Side-chain recognition between a minibinder and a zinc metalloprotease

The target is a zinc metalloprotease from Actinomycetes, possibly one domain of a larger protein: MKKSLHRGGWDALNLYATTAGAYLGWAYFPGLPDARQYLDGIVVDWESMPGASSRYATRYDLGHTATHEVGHWIHLHHVFNGACNNWGDYVDDTPPQRIATRGCPIGQDSCAEPGIDSIHNYMDYSYDSCYNQFTKGQAARMQDAWLHYRATG

The starting binder is a 68-residue miniprotein: GRTYYNFYGKVNGENSRAELIVNEDRLVIEKFLLFGLLEKDFVDFDTKEELKKVVKENIELAKKLLSQ

The site centres on a target strand running from Leu24 to Tyr28, beside His68, Glu69, His72 and His78 of the zinc-binding motif. The binder's fourth strand pairs with it, and surrounding target loops offer aromatic and basic side chains. All structures and changes in binding here come from prediction rather than measurement. Each design is compared with the parent sequence, the best one so far.

The first design carries L37D. Binder Leu37, in the fourth strand, lies against target Tyr28 and Leu32 and shares a backbone hydrogen bond with Phe29. With this replacement present, the predicted hold on the target tightens greatly. Aspartate keeps those contacts and adds a salt bridge to target Arg36, the likely source of the gain, although binder Lys31 loses its hydrogen bond to target Asn81. This design becomes the parent sequence.

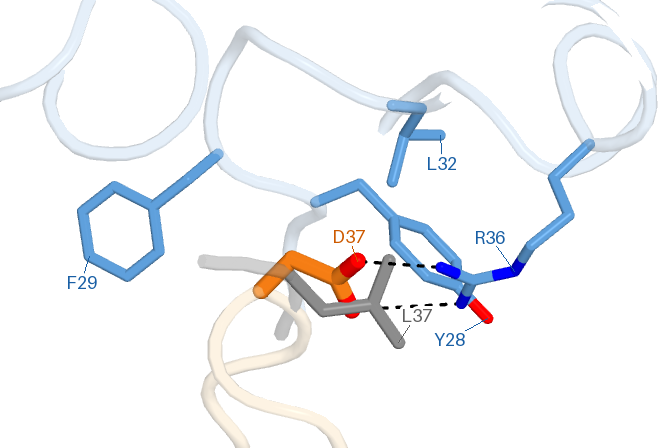
L37D with target Tyr28, Phe29, Leu32 and Arg36, showing the old side chain in gray, the new in orange and target residues in blue. These views use one predicted model apiece and draw its polar contacts as dashes; some don't hold up in repeat predictions, and the text doesn't count them.

D44S alters a binder loop, where Asp44 forms salt bridges with target Arg59 and Arg102 and a hydrogen bond with Tyr60. The variant is predicted to end up binding much worse. Serine only rests against Arg102, and probably fails because it gives up the polar contacts while offering nothing in their place.

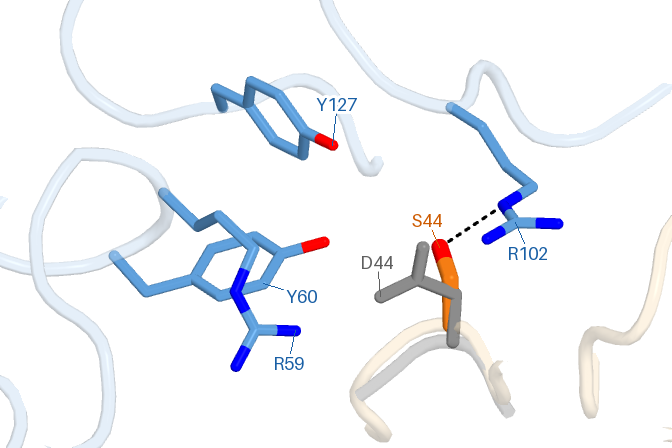
D44S with target Arg59, Tyr60, Arg102 and Tyr127.

E30K reverses a charge in the binder's third strand, where Glu30 just grazes target His78, Phe80, Ala100 and Tyr125. In this variant the modelled interaction is greatly weakened, and no reliable bound arrangement emerges. Such light contacts do not explain the loss, though a long cation may be unwelcome so near the metal site.

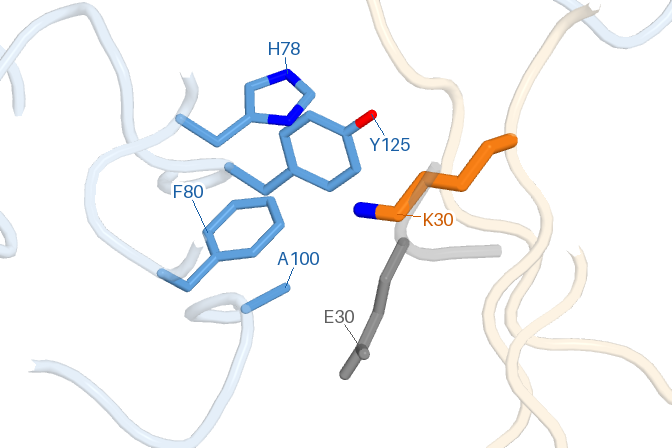
E30K, overlaid on the parent's pose, with target His78, Phe80, Ala100 and Tyr125.

In D41G/V43K, two nearby binder residues change. Asp41 pairs with the backbone of target Leu24 and Gly25 and hydrogen-bonds to His68, His72, His78 and Tyr125, despite the like charge of Glu69. Val43 sits against target Leu24, Tyr56 and Tyr60. Swapping in both is expected to leave a far weaker binder. Glycine retains only the backbone bonds, while lysine trades Tyr56 for Tyr125. Losing the polar network and putting a charge on a hydrophobic patch could each contribute.

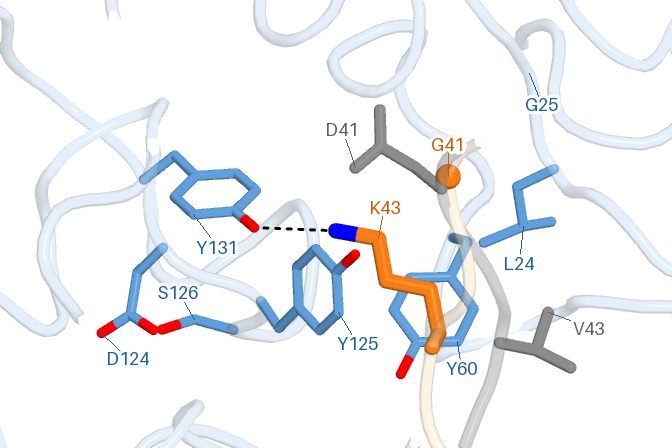
D41G/V43K with target residues including Leu24, Gly25, Tyr60 and Tyr125.

V43I/F45W enlarges binder Val43 on that same patch, along with loop residue Phe45, which brushes target Arg102. Should the pair be adopted, the target is predicted to be held far more weakly. Isoleucine keeps valine's partners, and the backbone of Trp45 hydrogen-bonds to Arg102. Binder Asp41 presses closer to target Glu69, but the contacts give no clear cause.

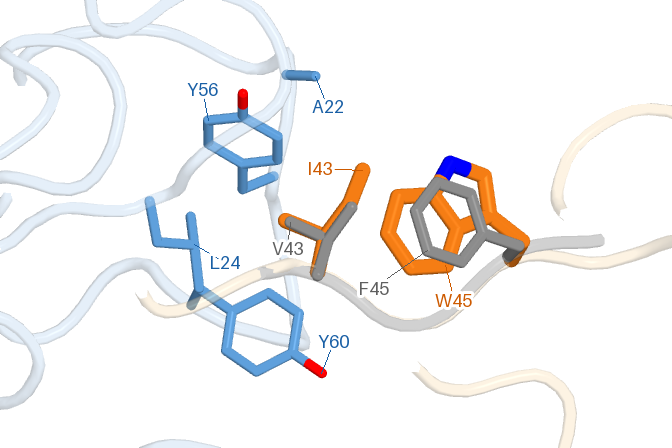
V43I/F45W with target Ala22, Leu24, Tyr56 and Tyr60.

R26Y replaces a binder loop arginine that leans on target Ile99. Against the parent sequence, the design is predicted to be a much poorer binder. Tyrosine still meets Ile99, but binder Val28 slips from target Tyr125, and binder Asn58 no longer lies against target Tyr23. The rigid ring may shift how the binder sits.

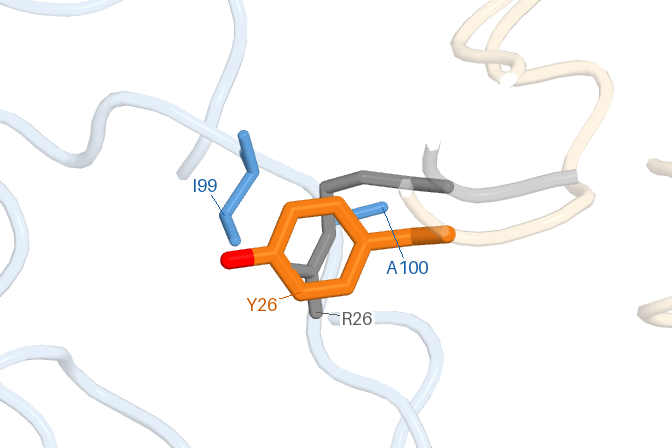
R26Y with target Ile99 and Ala100.

E30A/L38W shortens the lightly engaged binder Glu30 and enlarges binder Leu38, which rests on target Trp26 and Tyr28. With both present, the computed hold loosens sharply, and the binder cannot be placed with confidence. Tryptophan may crowd the paired strands, or the glutamate may be missed; this design cannot separate the two.

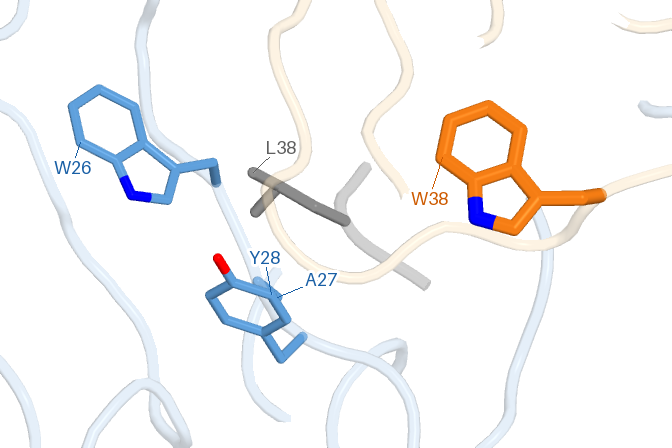
L38W, overlaid on the parent's pose, with target Trp26, Ala27 and Tyr28.

N58Y lies in the binder's helix, where Asn58 nestles against target Tyr23 and hydrogen-bonds to it. Here the binder ends up with much worse predicted binding. The new tyrosine makes only glancing contact with target Ala22 and Tyr23, suggesting that the ring cannot reproduce the close polar fit of the small amide.

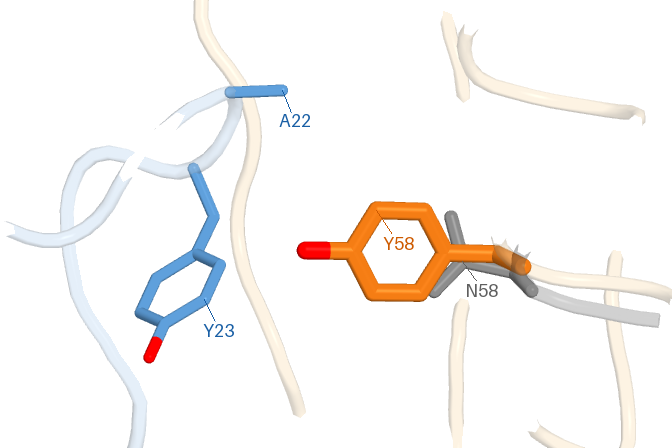
N58Y with target Ala22 and Tyr23.

F35R/F42W changes two binder loop residues: Phe35, which skims target Arg36, and Phe42, which lies against target Tyr23. In this variant the predicted interaction is much weakened. Trp42 reaches target Ala22 as well as Tyr23, but binder Val43 loses target Tyr60, and Arg35 brings a positive charge close to Arg36. Repulsion is a plausible cause, though the larger ring may share the blame.

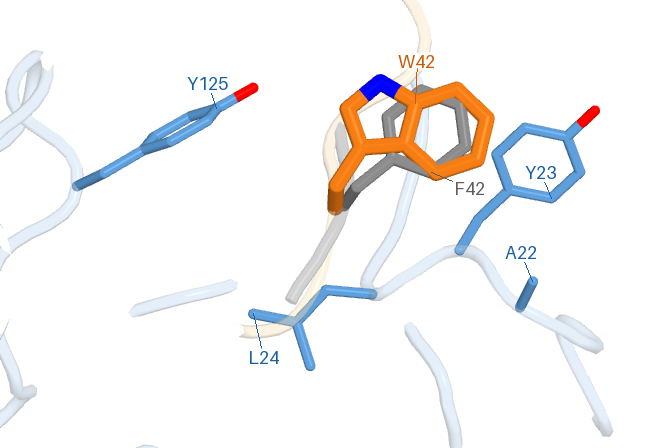
F42W with target Ala22, Tyr23, Leu24 and Tyr125.

E30Y/F45W puts large aromatics at binder Glu30, near target Phe80 and Ala100, and Phe45, at the edge of target Arg102. Swapping them in is predicted to leave a far weaker binder, without a dependable docked structure. Every design lacking Glu30 has behaved this way, but F45W has also appeared in an unfavorable pair.

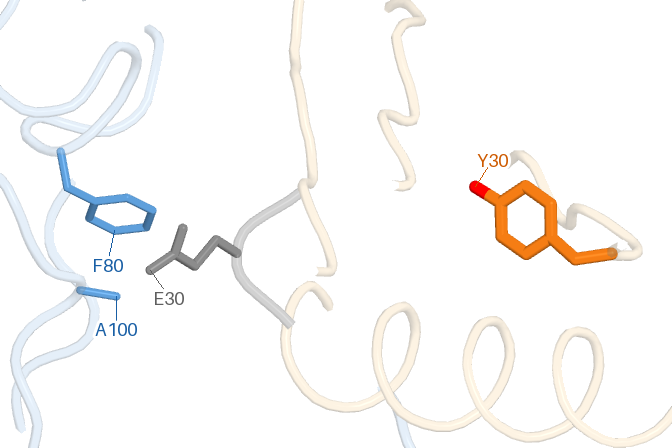
E30Y, overlaid on the parent's pose, with target Phe80 and Ala100.

V28M/V43P replaces two binder valines: Val28, in the third strand against target Tyr125, and Val43, on target Leu24, Tyr56 and Tyr60. Should both be adopted, the target is expected to be held more tightly. Methionine extends to target Ala100, Thr101 and Arg102, while proline keeps valine's partners and adds Tyr23. Binder Arg26 gains hydrogen bonds to target Ala100 and Arg102, although binder Asp46 loses a salt bridge to Arg102. Longer reach and a stiffer loop may both help. The pair is carried into the parent sequence.

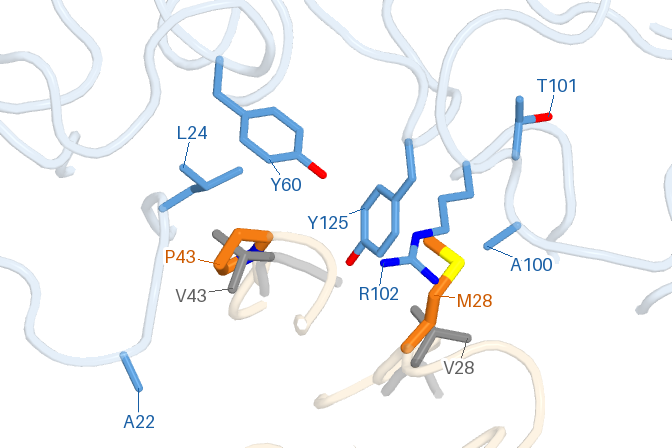
V28M/V43P with target residues including Leu24, Tyr60, Ala100, Arg102 and Tyr125.

L27E/K31L alters the binder's third strand, where Leu27 now touches target Arg102 and Lys31 again hydrogen-bonds to target Asn81. Relative to the parent sequence, it is predicted to be a far poorer binder, and its position on the target is uncertain. The Asn81 bond was dispensable in L37D, so a disturbance of the strand itself may be responsible.

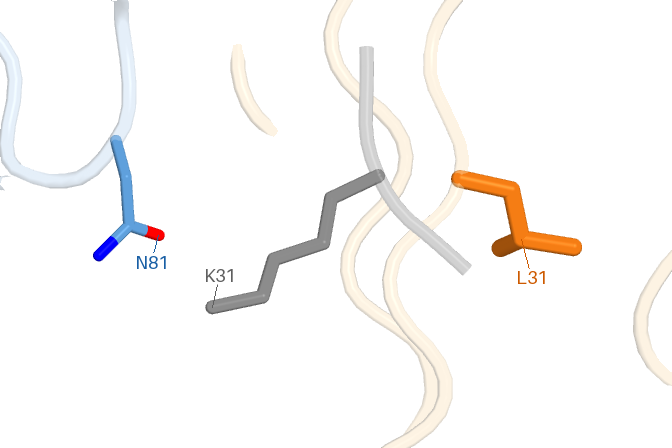
K31L, overlaid on the parent's pose, with target Asn81.

R26I/D44M removes two binder charges. Arg26 contacts target Ile99 and hydrogen-bonds to Ala100 and Arg102. Asp44 forms salt bridges with target Arg59 and Arg102 and hydrogen bonds with Tyr60 and Tyr127. With both replacements present, the modelled hold tightens. Isoleucine keeps the Ile99 contact and the backbone bond to Arg102. Methionine lies along Arg59, Tyr60, Arg102 and Tyr127, and binder Asp46 now pairs with Arg59. Unlike serine, methionine seems long enough to make up for lost charge with nonpolar contact, though neither replacement is tested alone. Both enter the parent sequence.

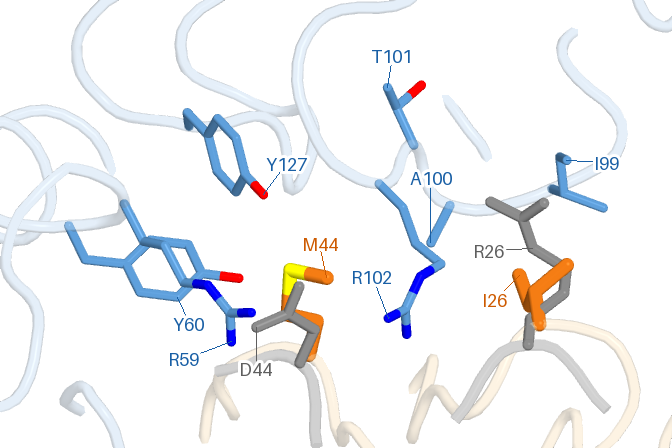
R26I/D44M with target residues including Arg59, Tyr60, Ile99, Arg102 and Tyr127.

V54I lengthens a residue of the binder's helix that touches target Ala22. The variant is predicted to bind about as well as before. Isoleucine keeps that contact, so there appears to be room for the extra carbon but no benefit from it. Val54 stays.

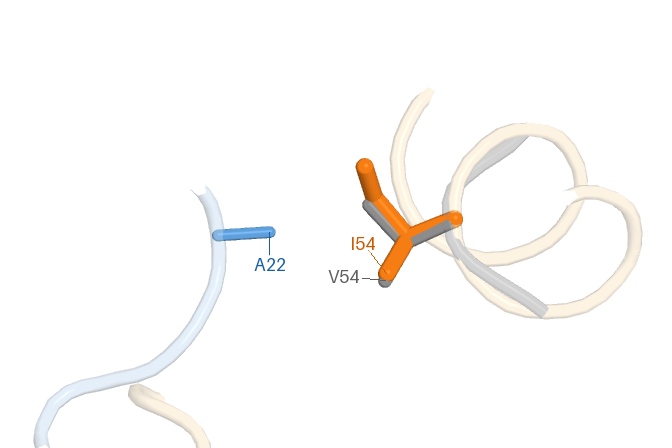
V54I with target Ala22.

E39Q/V54L changes that valine beside Ala22 together with binder Glu39, which pairs with the backbone of target Ala27 and lies against Phe29, His72 and His78. In this variant the computed interaction is greatly weakened. Both new residues keep their partners, though binder Asn58 no longer lies against target Tyr23. Lost negative charge near the histidines, or a helix nudged by leucine, might account for it.

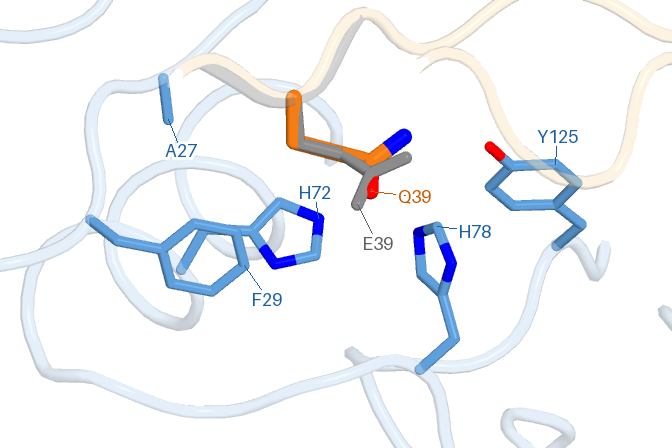
E39Q with target Ala27, Phe29, His72, His78 and Tyr125.

I26M replaces the binder isoleucine that touches target Ile99 and bonds through its backbone to Arg102. Swapping in methionine is expected to leave a weaker binder. It adds side-chain contact with Arg102, but binder Met44 comes away from target Arg59 and Tyr60. As with tyrosine here, a local contact seems to be kept at a cost elsewhere.

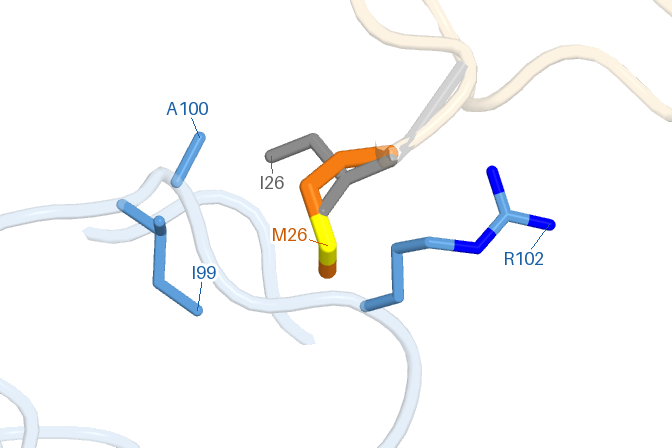
I26M with target Ile99, Ala100 and Arg102.

F42M exchanges the binder's ring against target Tyr23 for a flexible chain. Should it be adopted, the target is predicted to be held more weakly. Methionine still touches Tyr23 and other contacts form nearby, but it probably matches the flat tyrosine less well than phenylalanine does.

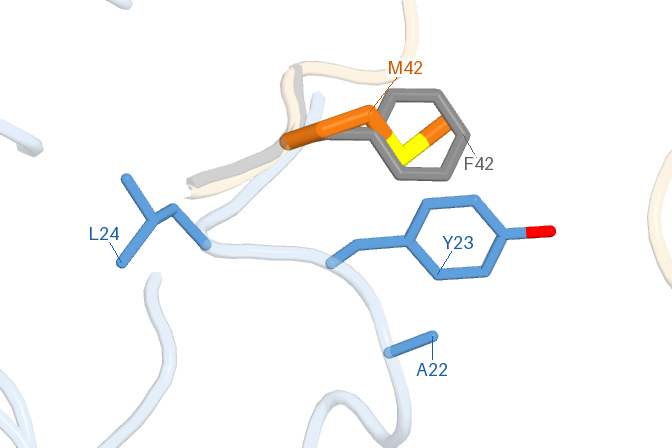
F42M with target Ala22, Tyr23 and Leu24.

The best design overall is R26I/V28M/L37D/V43P/D44M, which has a confidently modelled interface and is predicted to bind far better than the starting binder: GRTYYNFYGKVNGENSRAELIVNEDILMIEKFLLFGDLEKDFPMFDTKEELKKVVKENIELAKKLLSQ

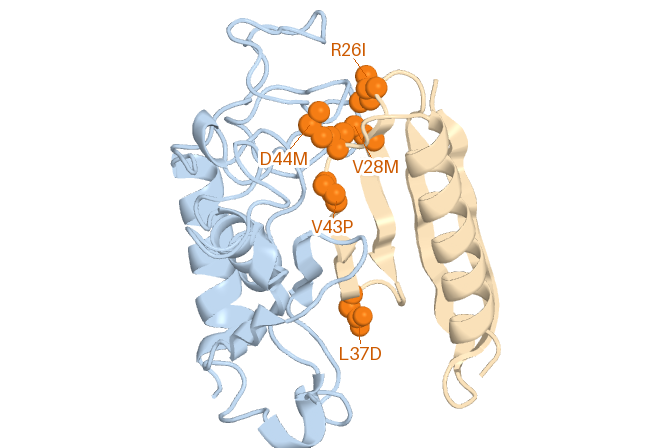
The final complex, with the target pale blue, the binder pale orange and the side chains that differ from the start as orange spheres.

The predictions favor a binder strand, residues 37 to 41, paired with the target's backbone and rich in acids: Asp37 facing target Arg36, and Glu39 and Asp41 beside the histidines. They also favor keeping Glu30, however slight its contacts first appear. Around this core, binder Phe42 and the small polar Asn58 suit target Tyr23, and valine or isoleucine at 54 suits target Ala22. Judged only in pairs, the preferred nonpolar residues are Pro43 on the target's Leu24 and tyrosine patch, Met28 reaching target Arg102 and Tyr125, Ile26 against target Ile99, and Met44 among the target's arginines and tyrosines.

The predictions disfavor serine at binder position 44, lysine at 30, tyrosine at 26 or 58, and methionine at 26 or 42. Designs with tryptophan at 38, 42 or 45, or a new positive charge at 35 or 43, also fare poorly, although each contains a second replacement that may be responsible.